# Mutating a nanobody against a bacterial cupin

The target is a bacterial cupin type-2 domain-containing protein.

Target sequence: MAVAMALPNCCNQLNAQNMEKKSPEQTSVFPTGDKLPEMFSQYFIGQAYLARLTQNKDLNCPISNVTFEPGCRNNWHSHTGGQILIAISGKGYYQARGEAARLLLPGDIVEIPANVEHWHGAAPDSWFSHLAIECNPQTNKNTWLEPVDDKQYTEAILK

Starting nanobody, numbered sequentially along the chain: QLQLQESGPGLVKPSETLSLTCTVSGGSIDSSKYLFGWIRQPPGKGLEWIGHIYQGVNYPYNPSLENRVTISVDTSKNQFSLKLSSVTAADTAVYYCARKDADNSDPLASDVRGQGTLVTVSS

Predicted structure:
């Protein structure tokens, strides 16, 4: 993951940025899926995508692949059932309210306890995708809060 | 031709839980193109959005009802349901299940709607 690592001056940096913008499907074994429905746009800054990976509801373990365009992140929010994120491709961040943001790279796992307010999304220069495992799906409810504006986002990821 | 049919009790006592099921025929509720959900029309009033699901996940709910609403999915029966807890007379309405295009931001928009079922909250 060395896109910003002093790449040769002209072509390689531009090509790397273009590949990351174009290529979550080319760098991930999981599909990007479709844009989130328009009713969800109020809960994100930027564009995110969803691919449902599991079909058997009797297993009570829904798994989706969620993909964020560079700079995209959701609002502060919480889940009464909790959630598990598994980072798959690119670079992202996770931040619980009151804590420092955490860089997420492929293979990183975040266990989000019930009712913890948090956000997550892509780094400014990278697509980001993660699996979302919905915990306690029969009773889970999501509470969406305020947006993570550019100031909060920048301060979180630069610290 | 996708069709939606509401079912459930038409009379619910105050403080109890209103429970309805929507049976979907002629199409799947697991679609990236559509949301499925519930709207209602109280007597003499306009339509009120309740909530939707998208690909089996509960998104989004009307914030004014959110704490009392649970929408669930049974894909083996191609059904989804509504539970509205702690009902009062204000919850008396015609309840419709509906399919909505994912590209339409209006929570009351629907391209397919059931016939509706009246639920009365009364002692």
């Amino acid at each position: 993951m060395a896109v910003a690592m002093a790449l040769p001056n002209c072509c390689n940096q531009l090509n790397a940025q273009n590949m990351e913008k174009k290529s979550p499907e080319q760098t991930s074994v999981f599909p990007t899926g479709d844009k989130l429905p328009e009713m969800f746009s109020q809960y994100f800054i930027g564009q995110a995508y969803l691919a449902r990976l599991t079909q058997n509801k009797d297993l009570n373990c829904p798994i989706s692949n969620v993909t964020f365009e560079p700079g995209c992140r959701n609002n502060w929010h919480s889940h009464t059932g909790g959630q598990i994120l598994i980072a798959i491709s690119g670079k992202g961040y996770y931040q619980a309210r009151g804590e420092a943001a955490r860089l997420l790279l492929p293979g990183d796992i975040v266990e989000i306890p019930a009712n913890v307010e948090h956000w997550h999304g892509a780094a400014p220069d990278s697509w980001f995708s993660h699996l979302a495992i919905e915990c306690n799906p029969q009773t889970n409810k999501n509470t969406w809060l305020e947006p993570v504006d550019d100031k909060q986002y920048t301060e979180a990821i630069l610290k | 031709q996708l069709q939606l049919q509401e079912s459930g009790p038409g009379l619910v006592k105050p403080s109890e839980t209103l429970s309805l099921t929507c049976t979907v025929s002629g199409g799947s509720i697991d679609s990236s193109k559509y949301l499925f959900g519930w709207i209602r029309q109280p007597p003499g009033k306009g339509l009120e959005w309740i909530g939707h699901i998208y690909q089996g996940v509960n998104y989004p709910y009307n914030p004014s009802l959110e704490n009392r609403v649970t929408i669930s999915v049974d894909t083996s029966k191609n059904q989804f349901s509504l539970k509205l807890s702690s009902v009062t007379a204000a919850d008396t309405a015609v309840y419709y299940c509906a399919r909505k295009d994912a590209d339409n931001s209006d929570p009351l928009a629907s391209d397919v709607r059931g016939q509706g079922t009246l639920v009365t909250v009364s002692s």

Every structure and every verdict on binding here comes from a computed prediction, not a measurement.

## CDR2 and CDR3 around target residues P37 to F40

The first variant of the binder, Y59A+N104S, comes out ahead of the starting design in the prediction. In CDR2, the bulky Y59 only grazes the target's F40, whereas the small A59 packs against it. Position 104 in CDR3 stays at the fringe of target E38 and M39. Removing the tyrosine ring may let CDR2 settle closer, although the two mutations are not tested apart. Both carry forward, and this variant becomes the parent.

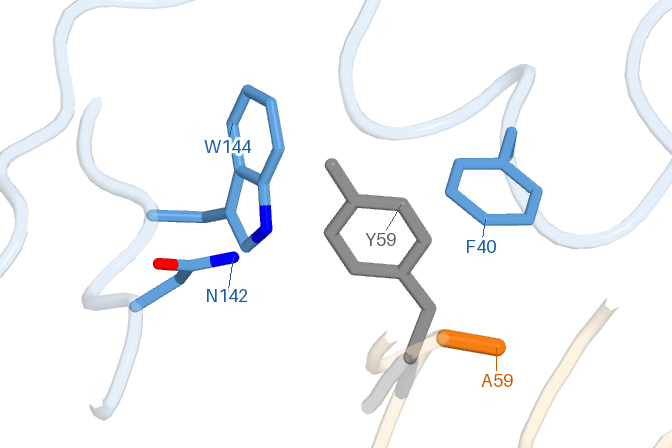
Y59A near target F40, N142 and W144, with the old side chain in gray, the new one in orange and target residues in blue. Only one of the repeated predictions is pictured each time, with dashes for its possible hydrogen bonds; some don't hold up in repeat predictions, and the text doesn't count them.

Y54A is computed to be strongly unfavorable. In the parent, this CDR2 tyrosine lies against target P37, F40 and L50, a nonpolar patch well suited to an aromatic ring. With alanine there, the binder cannot be placed on the target with confidence. A methyl group presumably cannot cover the patch, which points to Y54 as an anchor.

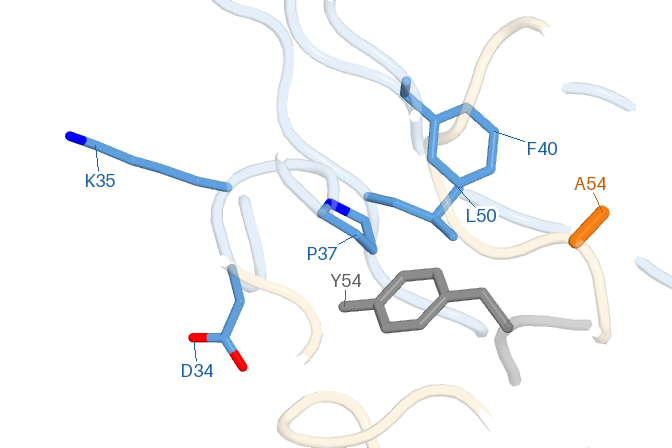
Y54A laid onto the parent's pose, with target D34, K35, P37, F40 and L50.

G56M+A102L+S105W falls far behind in the prediction. The parent's A102, in CDR3, rests on target P37 and makes a backbone-to-backbone hydrogen bond with E38. Binder G56 in CDR2 only brushes target R52 and K57, as S105 in CDR3 does E38 and M39. All three small residues become large ones, so crowding is plausible, but the variant yields no reliable complex that could locate the problem.

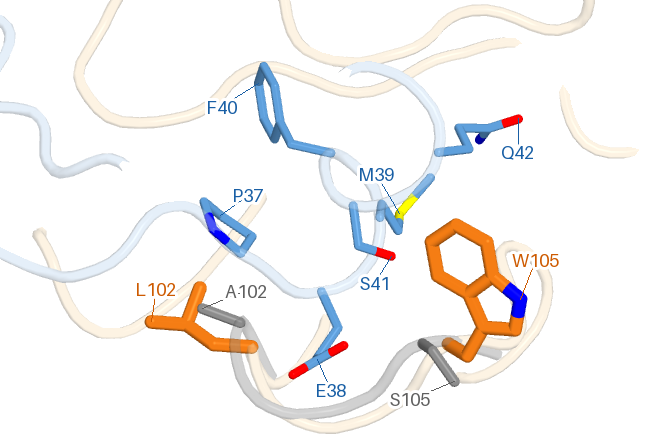
A102L and S105W beside the target stretch from P37 to Q42.

With P60L, the design is expected to be a much stronger binder. Proline and leucine at this CDR2 position meet the same target residues, M39, F40 and Y43, but the longer, more flexible leucine probably fits that hydrophobic cluster better. Neighboring contacts shift too. Binder V57 gains packing against target R52 and P62, and binder N58 against F40, while the binder's H52 and P107 ease away from M39 and its A59 from F40. This variant becomes the parent.

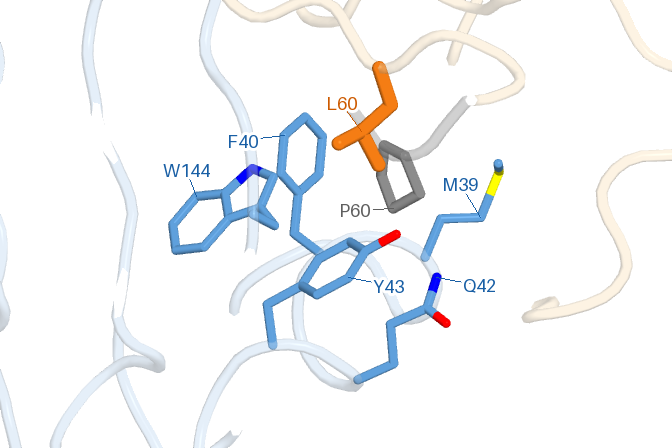
P60L among target M39, F40, Q42, Y43 and W144.

A102W comes out behind in the prediction. The tryptophan keeps alanine's contact with target P37 and the backbone hydrogen bond to E38, and it also reaches K35. These contacts do not explain the loss, though fitting a large ring where two backbones meet may carry a cost. Touching more of the target does not guarantee a better result.

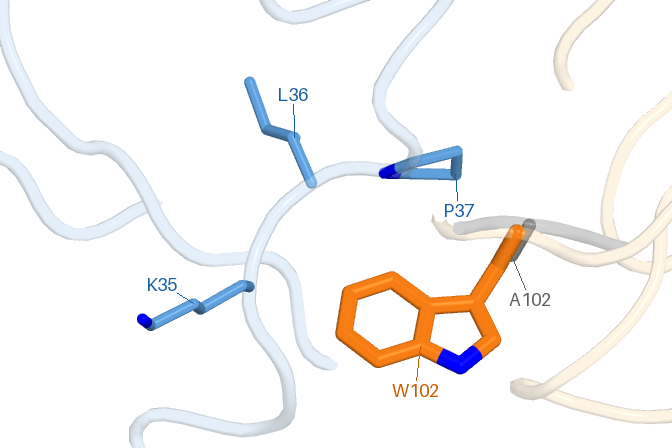
A102W next to target K35, L36 and P37.

The pair L60W+P107F is computed to be highly unfavorable. In the parent, L60 sits against target M39, F40 and Y43, while P107 in CDR3 only skims M39. With aromatic rings at both positions, no dependable binding arrangement emerges. Tryptophan may be too large for the leucine site, or the two rings may compete for room around M39.

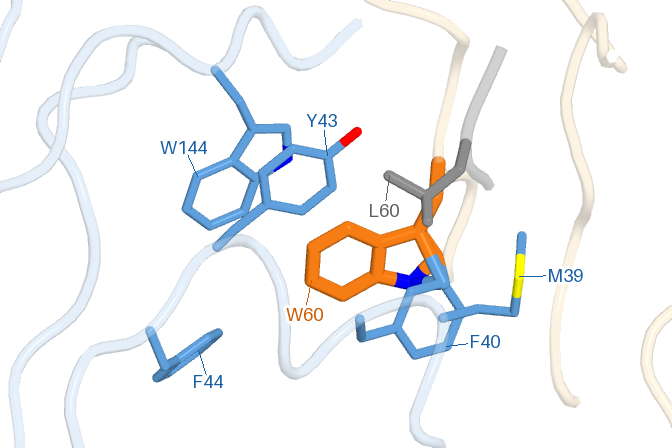
L60W with target M39, F40, Y43, F44 and W144.

## The CDR3 rim and the hydrophobic center

S104D leaves the prediction essentially unchanged, and the parent keeps its serine. Either residue makes only glancing contact with target E38 and M39. A negative charge close to a glutamate would normally be costly, so the lack of an effect suggests that this side chain faces mostly solvent.

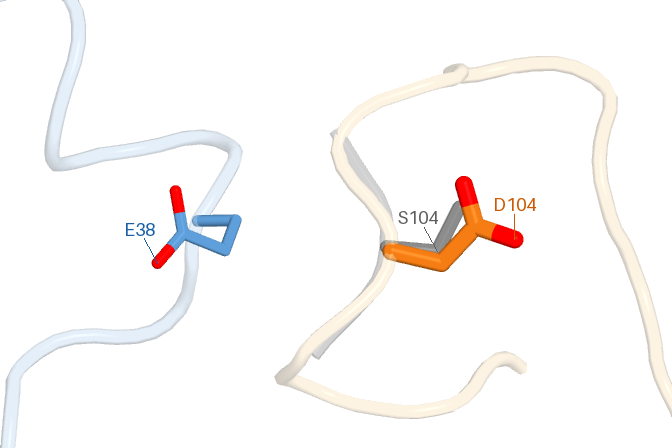
S104D near target E38.

L35R+Y54F is expected to give a much weaker binder. The parent's L35, in CDR1, packs against target P37, and Y54 covers P37 and L50. The variant has no trustworthy placement on the target. Arginine brings a charge to a nonpolar surface, while phenylalanine keeps the ring of Y54 but drops its hydroxyl. Burying a charge is a plausible penalty, but this pair cannot show whether the hydroxyl is dispensable.

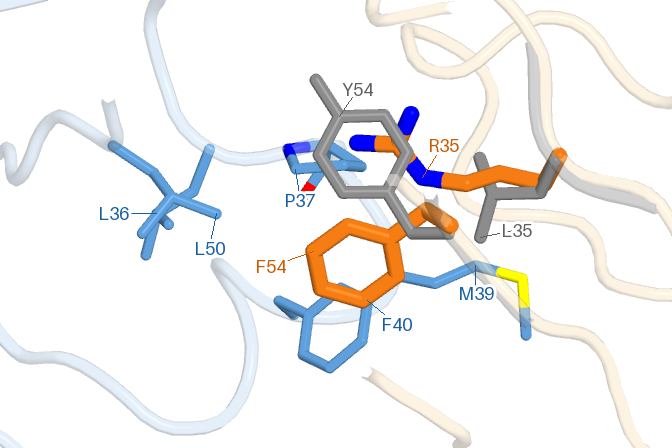
Y54F and L35R laid onto the parent's pose, with target L36, P37, M39, F40 and L50.

S104T is computed to be neutral and is not kept. Threonine, like serine, stays at the edge of target E38 and M39. Elsewhere, target R52 gains a salt bridge from binder D30 and packing from binder Q55, with no evident benefit. Position 104 again seems indifferent to the choice among small polar residues.

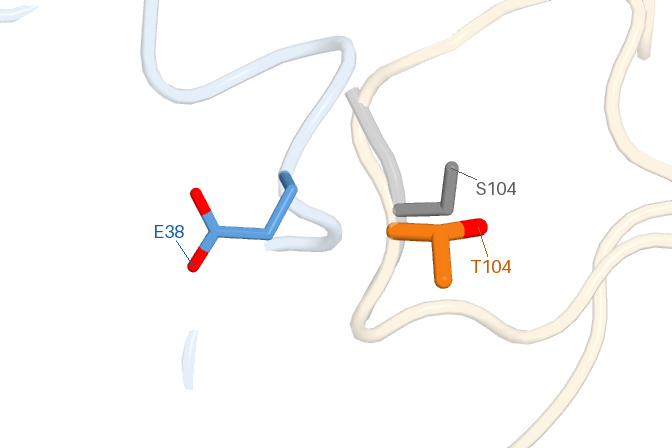
S104T near target E38.

In the prediction, L35A+L60F+S104N comes out far behind the parent. It alters two packing residues at once, L35 on target P37 and L60 on target M39, F40 and Y43, and the complex can no longer be modelled with confidence. Since position 104 is peripheral, the shortened side chain at 35 and the rigid ring at 60 are the likelier causes, though their shares are unknown.

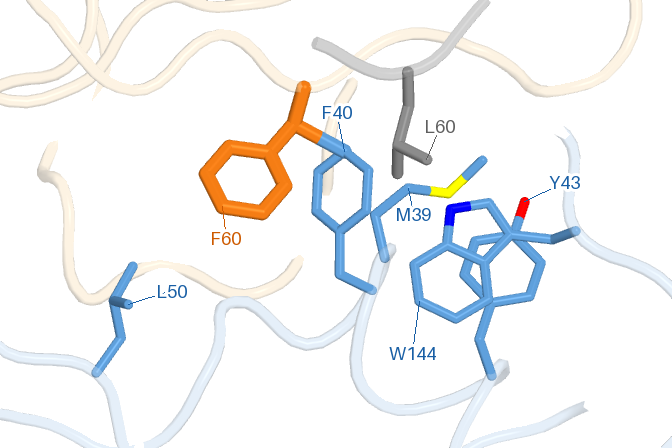
L60F among target M39, F40, Y43, L50 and W144.

A59F+L60P+K100L is computed to be very unfavorable. Each new residue still finds a target partner: F59 packs against F40, P60 against M39, F40 and Y43, and L100 in CDR3 against M39, as lysine does. Binder P107 regains M39, while framework residue E66 loses a hydrogen bond to target T143. The contacts say little about so large a drop, but undoing P60L, which helps greatly on its own, probably accounts for much of it.

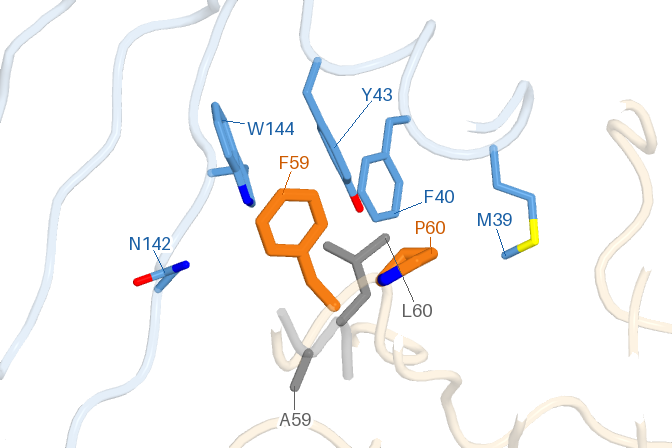
L60P and A59F with target M39, F40, Y43, N142 and W144.

A59V comes out level with the parent in the prediction, so alanine stays. Both side chains make only slight contact with target F40. There appears to be room for a small branched residue here, but little nonpolar surface for it to bury.

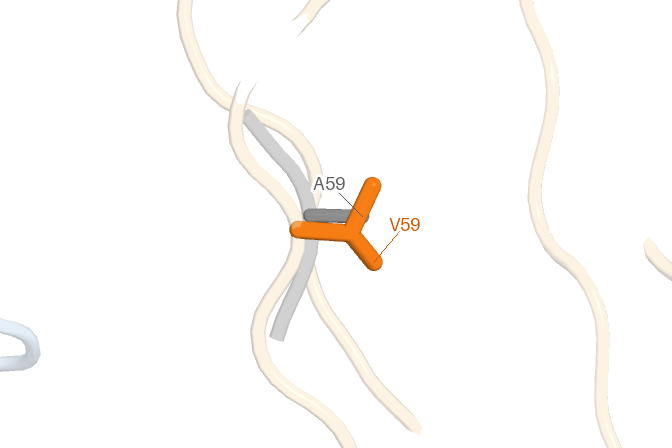
A59V, with no target residue close enough to be drawn.

## CDR1 and CDR2 along the target's loops and strands

A much weaker binder is expected from S32R+Y54T+S105I. In the parent, S32 in CDR1 hydrogen-bonds to target D34, Y54 lies on P37 and L50, and S105 grazes E38 and M39. Arginine could in principle pair with D34, but the variant gives no credible complex in which to check. Losing the ring at 54 may be explanation enough, given Y54A, although the other mutations could contribute.

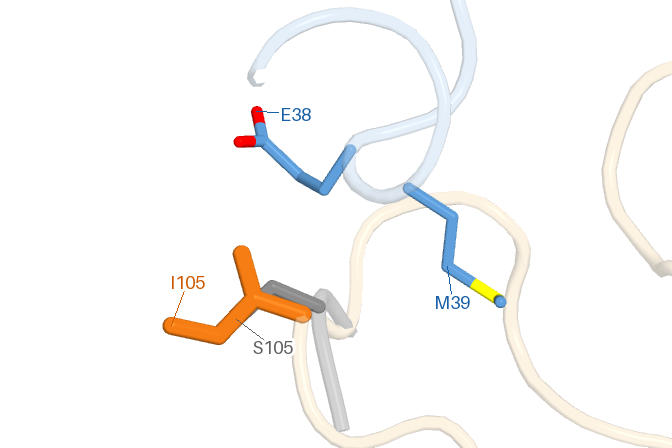
S105I laid onto the parent's pose, beside target E38 and M39.

L35G+L60F is computed to be strongly unfavorable. F60 keeps leucine's target partners and also reaches W144, but G35 gives up the packing on P37 and only brushes M39. Binder H52 and A102 make new contacts with target M39, including a backbone hydrogen bond from A102. Meanwhile the binder's S32 loses its hydrogen bond to D34, Y54 leaves L50, and framework W49 leaves M39. A gap at one site and extra bulk at another may shift the binder out of its fit.

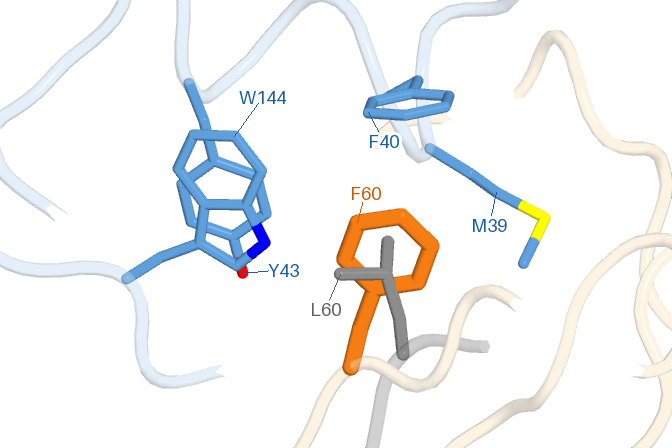
L60F against target M39, F40, Y43 and W144.

The triple mutation D30Y+A59Y+D103Y lands far behind in the prediction. In CDR1, Y30 trades aspartate's salt bridge with target K57 for packing against R52 and K57. In CDR3, Y103 packs against target K35 and E38 and hydrogen-bonds to the K35 backbone, where D103 only skirts E38. Y59 remains marginal to target F40, and binder P107 gains contact with M39. The added contacts do not account for the result, and the lost negative charges or the restored bulk at 59 are only candidate causes.

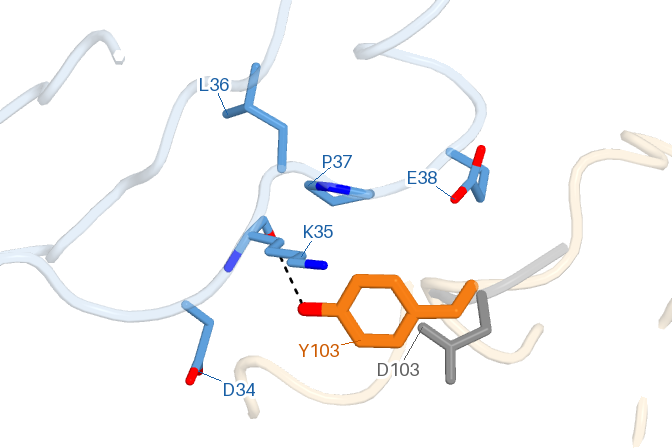
D103Y along the target stretch from D34 to E38.

N58Y+K100V+S105A is computed to be favorable. In CDR2, N58 packs only against target F40, whereas Y58 spans F40, L50 and E134 and hydrogen-bonds to S64. Tyrosine suits such a site, with a ring for the nonpolar surface and a hydroxyl for a polar partner on the strands. V100 keeps the contact with target M39 without lysine's charge, and A105 stays peripheral. Binder L35 and H52 gain packing on M39 as W49 loses it, and binder D30 gains a salt bridge to target R52. Y58 offers the most visible explanation, but no variant isolates it. All three mutations pass into the new parent.

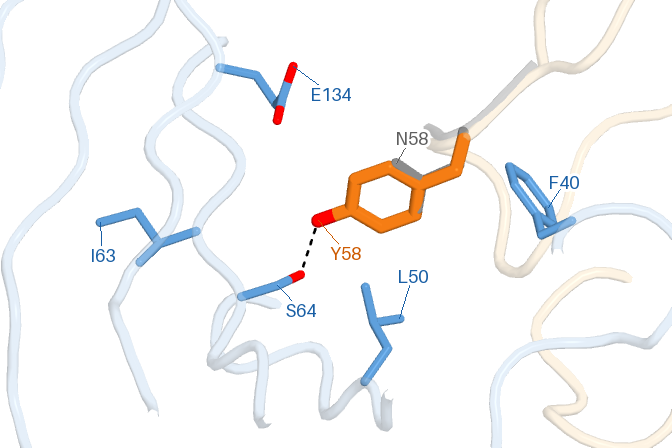
N58Y with target F40, L50, I63, S64 and E134.

L35A alone is expected to make a weaker binder. The parent's leucine touches both P37 and M39 on the target, while alanine holds no lasting contact. The loss spreads, as binder Y58, V100 and A102 lose their packing on target E134, M39 and P37, respectively. L35 thus seems both to cover nonpolar surface and to help seat other binder residues, and it is retained.

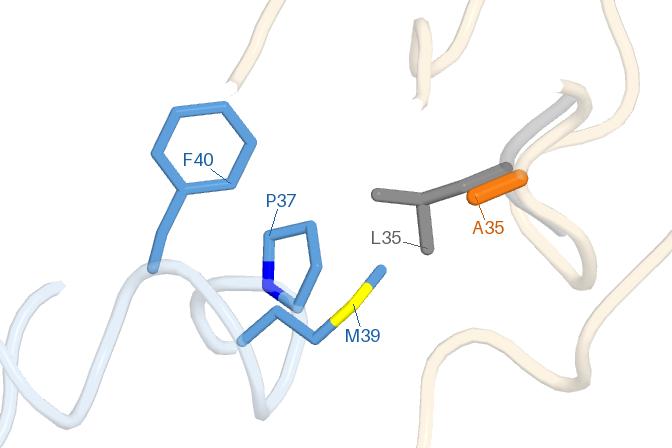
L35A near target P37, M39 and F40.

D30N+L60I makes no appreciable difference to the prediction, and the parent stands. Isoleucine packs against target M39, F40 and Y43 just as leucine does. N30 gives up the salt bridge to target R52 and only grazes the target's R52 and Q55, while binder E66 loses its hydrogen bond to T143. Unless the two mutations offset each other, position 60 accepts either aliphatic isomer and those polar contacts add little.

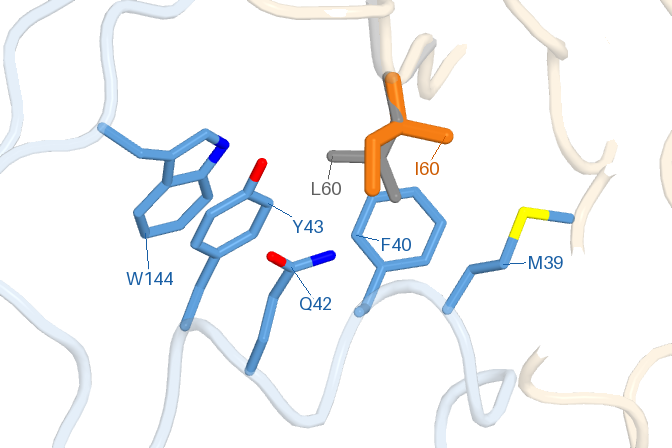
L60I among target M39, F40, Q42, Y43 and W144.

## The interface as a whole

The best design is N58Y+Y59A+P60L+K100V+N104S+S105A. It is expected to be a much stronger binder than the starting nanobody, and its interface is modelled with confidence.

Its sequence: QLQLQESGPGLVKPSETLSLTCTVSGGSIDSSKYLFGWIRQPPGKGLEWIGHIYQGVYALYNPSLENRVTISVDTSKNQFSLKLSSVTAADTAVYYCARVDADSADPLASDVRGQGTLVTVSS

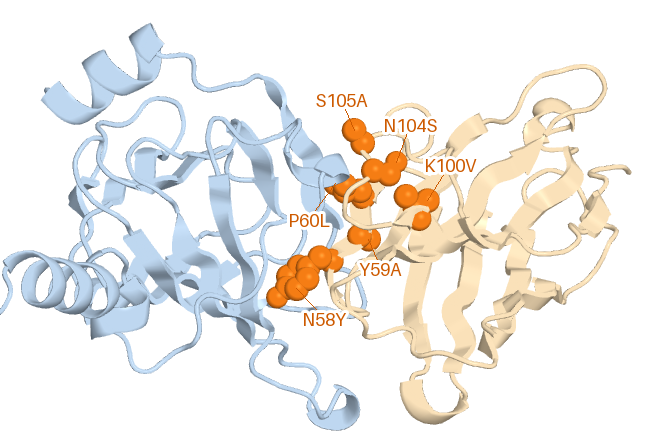
The whole final complex, with the target in pale blue, the binder in pale orange and side chains that differ from the start as orange spheres.

The predictions favor a binder that closely covers the target's nonpolar surface at P37, M39, F40, Y43 and L50. Single mutations give the clearest evidence for three binder positions: tyrosine at 54 over P37, F40 and L50, leucine at 35 against P37 and M39, and leucine at 60 against M39, F40 and Y43. Isoleucine also appears acceptable at 60. Tyrosine at 58, reaching target S64, is favored as part of a set with valine at 100 and alanine at 105.

Around that center, the predictions favor small binder residues: alanine over tryptophan at 102, where the backbone pairs with target E38, and alanine or valine at 59. Serine, threonine and aspartate serve equally at 104. Hydrogen bonds from binder S32 to target D34, from Q55 to R52, and from framework E66 and V69 to K141 are present in both the starting and final designs, though their value is not tested separately.

The changes to avoid, by these predictions, are trimming binder L35 or Y54 and returning position 60 to proline. Aromatic rings at 60 and several bulky additions at once also fare poorly, with the caution that this evidence comes only from combined mutations. On this target, a side chain that fits its site appears to matter more than one that reaches additional residues.